# Shaping a minibinder against an anti-sigma factor antagonist

The target, an anti-sigma factor antagonist from Streptosporangiales: MNGVHLSGVLPGRTAGAGQAEEDNMTVTPSAPPSDRIVVKLSGGLDSAAAPALREQLIDVLHRGTGVLVLDLSRVLSCDTAGLAVLIGTQRRARLLGTTISLLAPSPVVAKVLRSTGLDRSFSFCAA

The starting binder, 88 residues long: NKNLFKYVEALINEIIEELRKLRKKHGPEAKEALKILKKFPKAKSFEDIEKIAKELASKAKKNTSPSIIAILVIVQGLLWDLEDLEKQ

Backbone model:
Amino acid sequence: MNGVHLSGVLPGRTAGAGQAEEDNMTVTPSAPPSDRIVVKLSGGLDSAAAPALREQLIDVLHRGTGVLVLDLSRVLSCDTAGLAVLIGTQRRARLLGTTISLLAPSPVVAKVLRSTGLDRSFSFCAA
Amino acid sequence: NKNLFKYVEALINEIIEELRKLRKKHGPEAKEALKILKKFPKAKSFEDIEKIAKELASKAKKNTSPSIIAILVIVQGLLWDLEDLEKQ
């Protein structure tokens, strides 16, 4: 996927019609919007962060979007509670009709996902 | 209410499908954990699910294999989803 956005750049908004100036980052009004939100996670994906992170991700999902990209490139540590946030977010997203994609899991997260087999439960973005 | 239990049934079925994927990867190590997890289709209340989760957690302390971690992750996510539904 070549349209991956950095943290907080495109929070699911629609651009107006008639703007053809720079590099066409706008979405035309005549097409169904392809809204997506990129959330960049950082620090520890662990039991200390899990309650706050879970609430934040639920809030993002409730705003409504077609795609939620979770950028994992700066996640420094990961344990069972952190993984549970990811799995629970995926489950809730499916009930809401939102596609979850994981972007650039750090070496720590990638190793845990592969060793547990939970990598099979997620979609991954191309960097 | 009745909608809560329908939602719980849907979540339990999804967990069972995810656990089937994990069984293929983790083979014999997952077998004992799968005995505990086969109790999920019989769970009819939040208390039943909590009891199953506690049983899994006690096994994780004795064996921290990737199979147990994966199952504990899935169960913890289910518990959080159920807590959210009860708050509504």

The site is mostly helical. The target offers small and nonpolar side chains, including Leu83, Ala84, Val85, Ile87 and Leu118, alongside positively charged Arg54, Arg91, Arg92 and Arg94. The binder meets it mainly through helices 1 and 4. All structures and binding outcomes here are computational predictions, not experimental measurements.

Each variant is built on and compared with the template, the best design so far. Replaced residues belong to the binder, and the residues they contact belong to the target.

## Helices 1 and 4 around Arg91

E18R/L72H replaces Glu18 in helix 1, salt-bridged to Arg91, and Leu72 in helix 4, which grazes Thr80. Expected affinity is about unchanged, and the template stays. The binder shifts: Arg18 only brushes Gly117, Leu118 and Ser121, and His72 has no lasting partner. Binder Pro66 gains contact with Thr116 and binder Trp80 a backbone hydrogen bond with Arg54, perhaps offsetting the lost bridge.

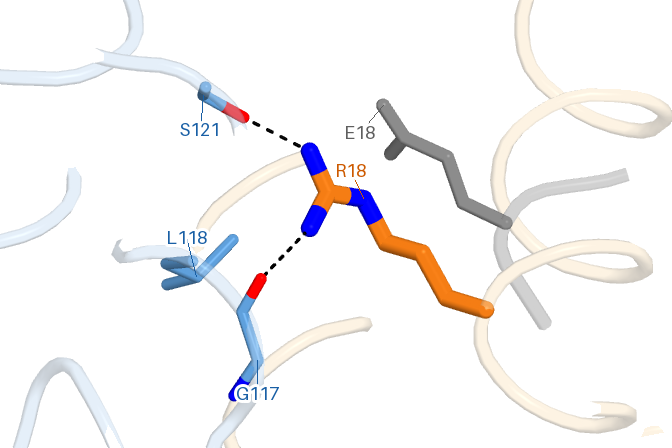
E18R near target Gly117, Leu118 and Ser121, with the old side chain gray, the new one orange and target residues blue. These views use one predicted model apiece and draw its polar contacts as dashes; some don't hold up in repeat predictions, and the text doesn't count them.

E14D/L78M shortens Glu14, which pairs with Arg91 and Arg94, and replaces Leu78, a helix 4 residue with no regular contact. The pair is expected to enhance affinity and becomes the template. Asp14 keeps both salt bridges, while Met78 rests against Arg91. Flexible methionine may suit the nonpolar stem of that arginine, though either replacement could be responsible.

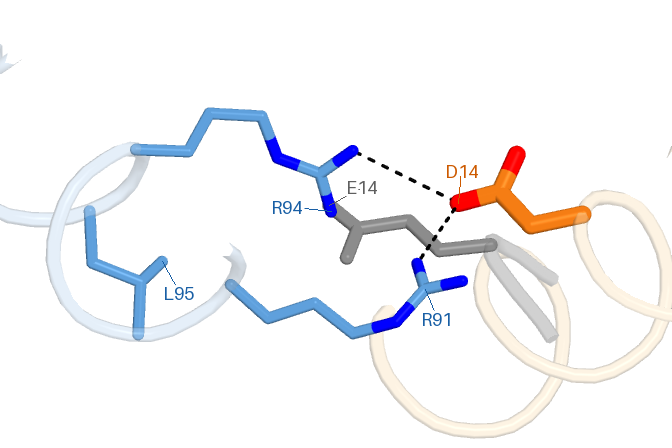
E14D beside target Arg91, Arg94 and Leu95.

In Y7V/M78E, helix 1 gives up Tyr7, which lies against Leu95, and helix 4 the methionine on Arg91. The variant is probably less likely to bind, by the model, and is set aside. Glu78 adds a salt bridge to Arg91, but Val7 only skims that arginine and binder Leu11 loses it. The new charge pair may not repay the lost nonpolar contact.

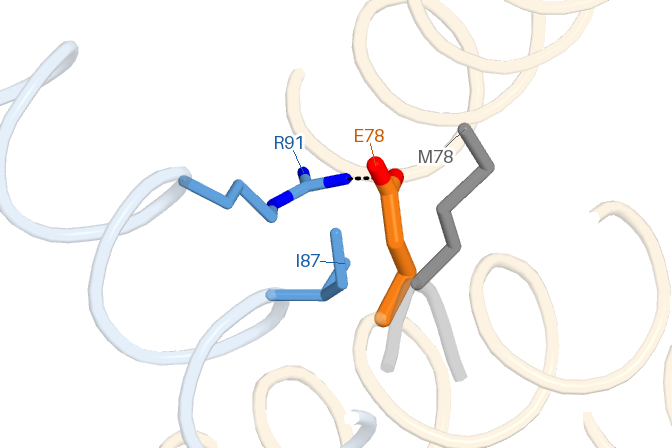
M78E beside target Ile87 and Arg91.

## The Leu118 patch and the arginine rim

L22K/D81E changes Leu22, which sits against Gly117, and Asp81 in helix 4, loosely touching Arg54, Gly88, Arg91, Arg92 and Leu95. This is expected to reduce affinity, so the template stands. Glu81 contacts Gly88 and bridges to Arg92, but the binder moves, Lys22 makes only glancing contact, and binder Glu18 loses the hydrogen bond it makes to Ser121 in the template. Lysine may be a poor substitute for leucine's nonpolar surface.

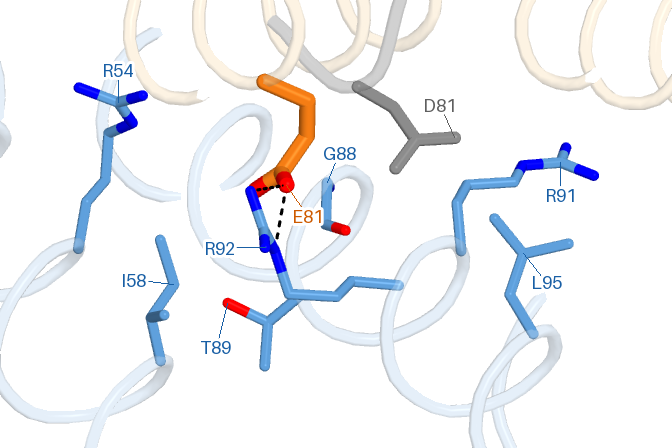
D81E among target Arg54, Gly88, Arg91 and Arg92.

E18I/V73L removes that hydrogen-bonding glutamate and enlarges Val73, seated in helix 4 against Thr80, Leu83, Ala84 and Leu118. By the model, the variant is far less likely to bind, and it is dropped. It cannot be placed reliably, so its contacts are unknown. Isoleucine's side chain cannot hydrogen-bond, and leucine may crowd the seat at 73.

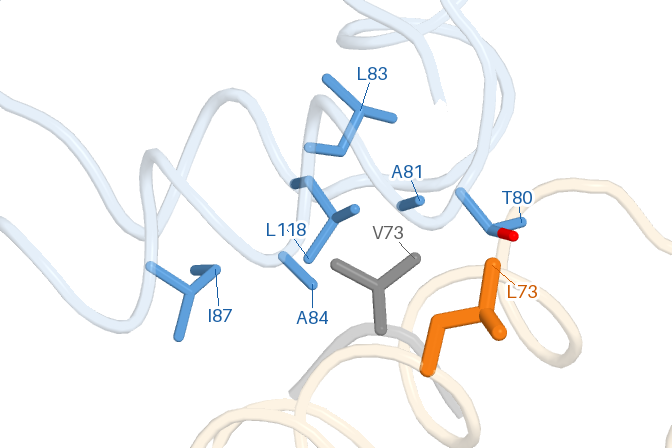
V73L overlaid on the template's pose, near target Thr80, Leu83, Ala84 and Leu118.

L22N/V73I revisits the leucine on Gly117 and the valine in that same seat. Reduced affinity is expected, and neither replacement is kept. Ile73 retains all four partners, but Asn22 has none, and the shifted binder again loses the bond from its Glu18 to Ser121. Both polar replacements at 22 accompany this loss, suggesting that leucine helps position helix 1.

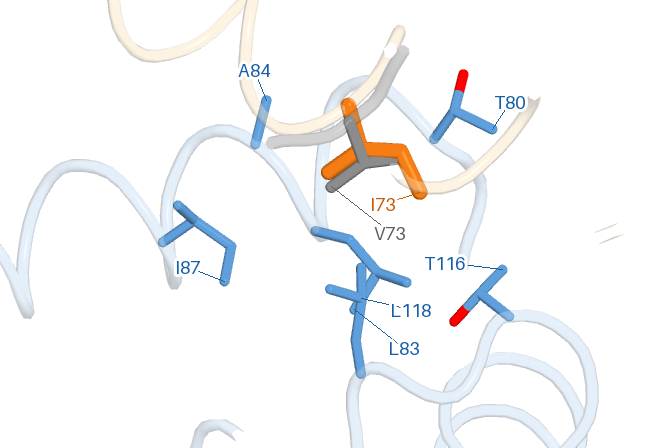
V73I against target Thr80, Leu83, Ala84 and Leu118.

P66F/Q88Y puts aromatic rings in place of Pro66, which lightly touches Ser115 and Thr116, and the terminal Gln88, which grazes Arg92. The model makes binding much less likely, leaving the template in place. No trustworthy arrangement emerges. Added bulk or the loss of proline's backbone constraint could matter, but the light original contacts explain little.

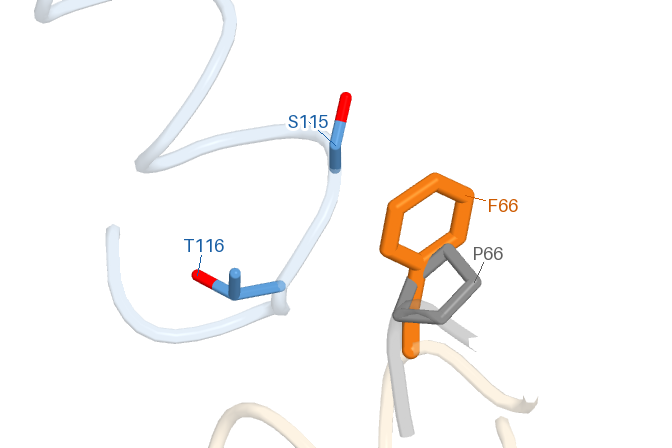
P66F near target Ser115 and Thr116.

D14R/E18G replaces two helix 1 acids: Asp14, paired with Arg91 and Arg94, and Glu18, bonded to Ser121. The variant is expected to reduce affinity and is not retained. Neither new residue holds a contact, the binder shifts, and its Leu11 leaves Arg91. Arg14 plausibly repels the target arginines, while glycine offers no side chain and tends to loosen helices.

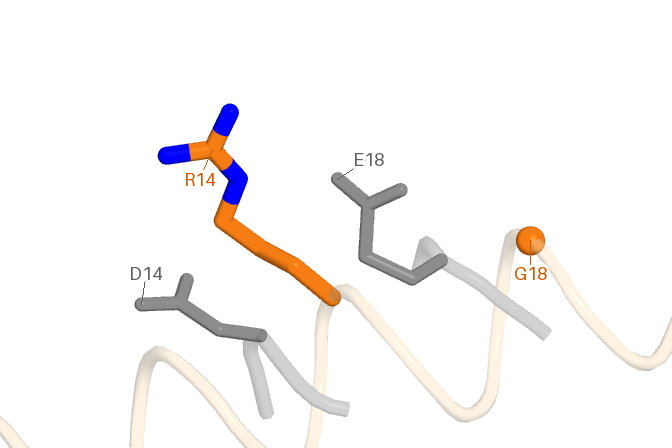
The binder replacements D14R/E18G, with no target residue near enough to draw.

A70L/D84W enlarges two helix 4 residues, Ala70 against Thr116 and Leu118, and Asp84, salt-bridged to Arg54. A large reduction in affinity is expected, and the template holds. The model finds no dependable placement. Leucine may not fit where alanine approaches the target closely, and tryptophan cannot supply the lost charge.

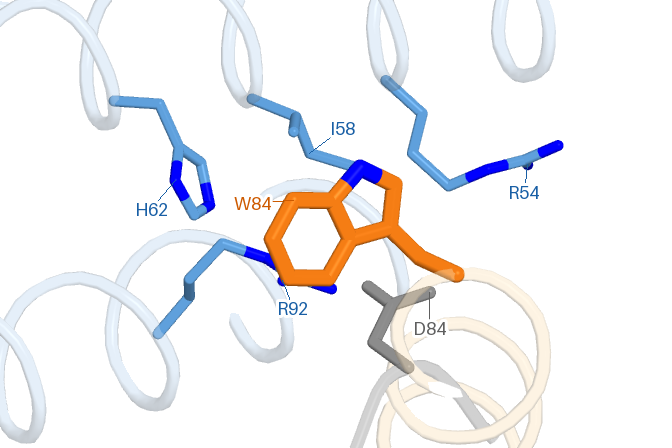
D84W near target Arg54, Ile58, His62 and Arg92.

## Outer positions and charged contacts

P41E/K44E changes Pro41 in helix 2 and Lys44 in a loop, neither in regular contact with the target. This variant is more likely to bind, by the model, and becomes the template. The glutamates also stay clear of the target, so contacts do not explain the gain. Extra negative charge may complement the arginine-rich site from a distance, or the binder's fold may benefit.

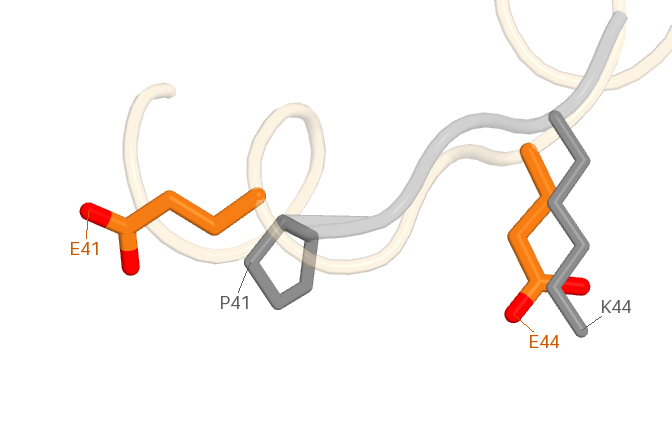
The binder replacements P41E/K44E, with no target residue close by.

A70R/D81N replaces the alanine on Thr116 and Leu118, and Asp81, which in this template contacts Gly88 and bridges to Arg91 and Arg92. The pair is expected to reduce affinity sharply and is discarded. In a shifted pose, Arg70 lies against Gly117 and Leu118, and Asn81 hydrogen-bonds to the Gly88 backbone but forms no salt bridges. Binder Glu18 also loses Ser121. Both crowding at 70 and lost charge at 81 are plausible causes.

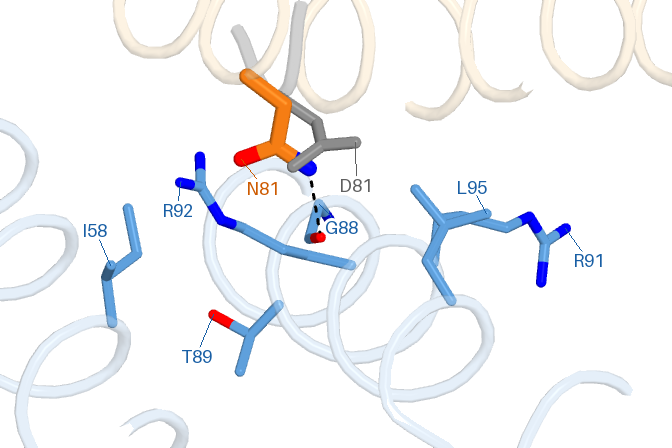
D81N among target Gly88, Arg91 and Arg92.

D14S/Q88R exchanges the aspartate bridging Arg91 and Arg94, and the glutamine that brushes Ile58, His62 and Arg92. Binding is less likely, by the model, so the template is unchanged. Arg88 settles against Ile58 and His62 and pairs with Asp59, and binder Lys25 pairs with Asp119. Ser14, however, makes just a hydrogen bond to Arg91. The new peripheral bridges seem not to make up for those lost at 14.

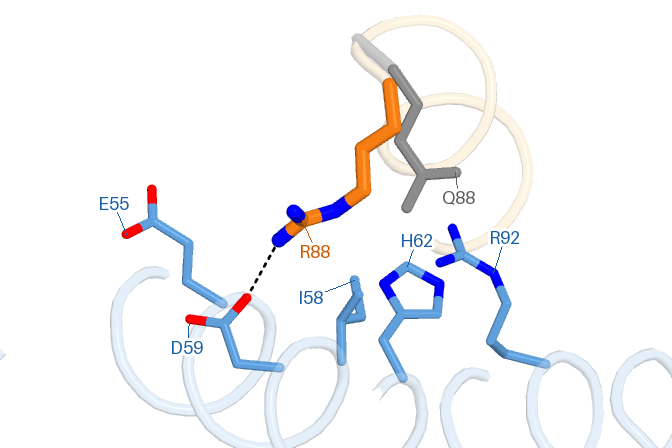
Q88R near target Ile58, Asp59 and His62.

S45T/L85A alters Ser45, a loop residue without a steady partner, and trims Leu85, which leans on Arg92 from helix 4. Enhanced affinity is expected, and both replacements join the template. Thr45 stays out of contact, Ala85 only skims Arg92, and binder Gln88 gains contact with His62. The smaller side chain may let the binder's end settle, though the contacts give no firm explanation.

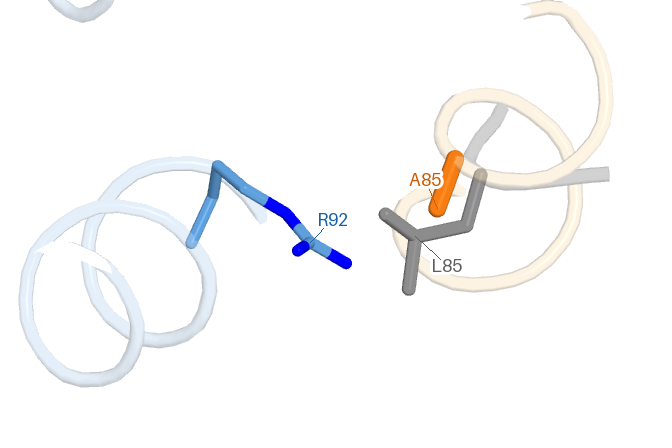
L85A beside target Arg92.

## Helix 4 along Ala84

L4I/Q76N changes Leu4 in helix 1, which has no consistent target contact, and shortens Gln76, which lies against Ala84. The variant is expected to reduce affinity and is left behind. Ile4 gains no partner, and Asn76 hardly reaches Ala84. As the binder shifts, its Asp84 gains a bridge to Arg92, but its Trp80 loses Ala81, Ala84 and Val85. Glutamine's length may help keep that tryptophan seated.

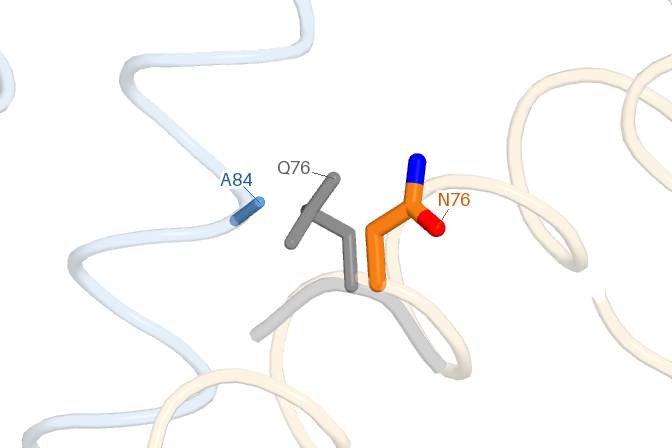
Q76N beside target Ala84.

A10E/V73T replaces Ala10 in helix 1, just touching Arg91, and the valine against Thr80, Leu83, Ala84 and Leu118. By the model this variant is more likely to bind, and it takes over as template. Thr73 keeps all four partners, Glu10 only grazes Arg91, and binder Glu18 gains contact with Ser121. Threonine matches valine's size, unlike leucine or isoleucine, and Glu10 adds negative charge near arginines. Their contributions cannot be separated.

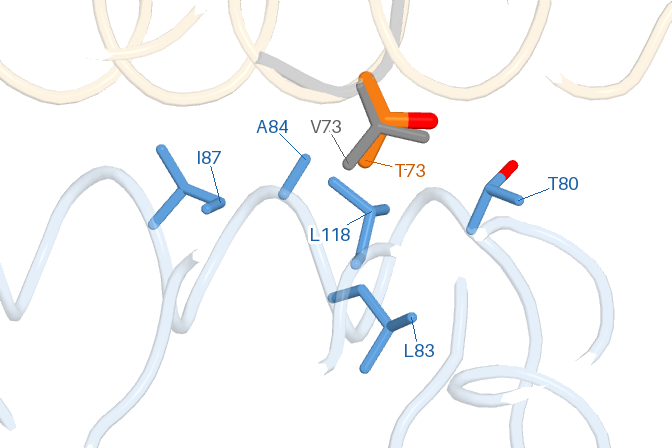
V73T against target Thr80, Leu83, Ala84 and Leu118.

N3L/W80F changes Asn3, a loop residue with no stable contact, and Trp80, which spans Ala50, Arg54, Ala81, Ala84 and Val85. Affinity is expected to fall steeply, and the template remains. Leu3 finds no partner. Phe80 keeps Arg54, with a backbone hydrogen bond, plus Ala84 and Val85, but misses Ala50 and Ala81. Binder Gln76, Met78 and Asp81 each lose a contact too, suggesting that the larger ring anchors this stretch of helix.

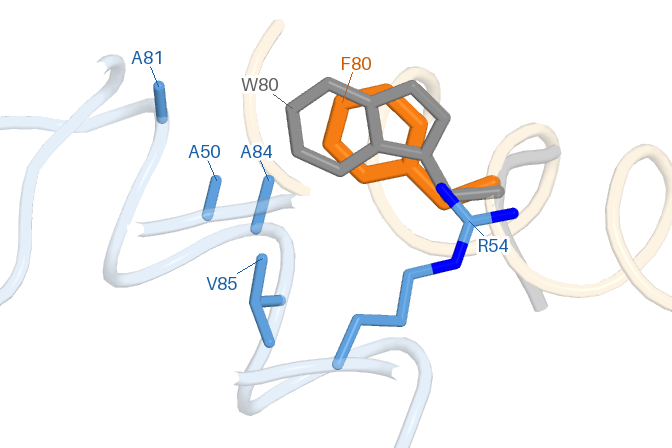
W80F near target Ala50, Arg54, Ala81, Ala84 and Val85.

## What the target asks of a binder

The best design carries A10E/E14D/P41E/K44E/S45T/V73T/L78M/L85A. By the model, it is far more likely to bind than the start, and its interface is predicted with confidence.

Its sequence: NKNLFKYVEELINDIIEELRKLRKKHGPEAKEALKILKKFEKAETFEDIEKIAKELASKAKKNTSPSIIAILTIVQGMLWDLEDAEKQ

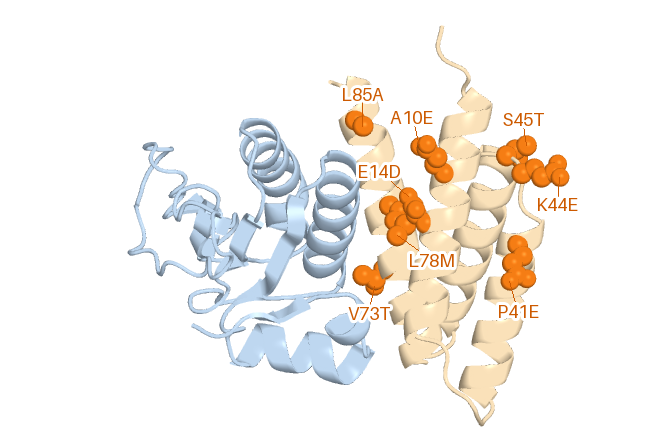
The final complex, with the target pale blue, the binder pale orange and side chains that differ from the start as orange spheres.

Because replacements come in pairs, each positional preference is an inference. The predictions favor a closely fitted helix 4. Binder Trp80 covers the surface from target Ala50 to Val85, with Gln76 alongside on target Ala84. Small side chains suit binder positions 70 and 73, alanine and threonine respectively, next to target Leu118. Binder Leu22 and Ile74 also contact that leucine, and Met78 lies across target Ile87 and Arg91.

Around this core, the predictions favor acids facing the target's arginines: binder Asp14 for Arg91 and Arg94, Asp81 for Arg91 and Arg92, and Glu83 and Asp84 for Arg54. Binder Glu18 hydrogen-bonds to target Ser121, although an early variant tolerates arginine there.

They disfavor extra bulk at binder positions 70 and 73, polar residues at 22, smaller side chains at 76 and 80, and loss of negative charge at 14, 81 or 84. An added salt bridge is not enough to raise predicted affinity when established contacts give way.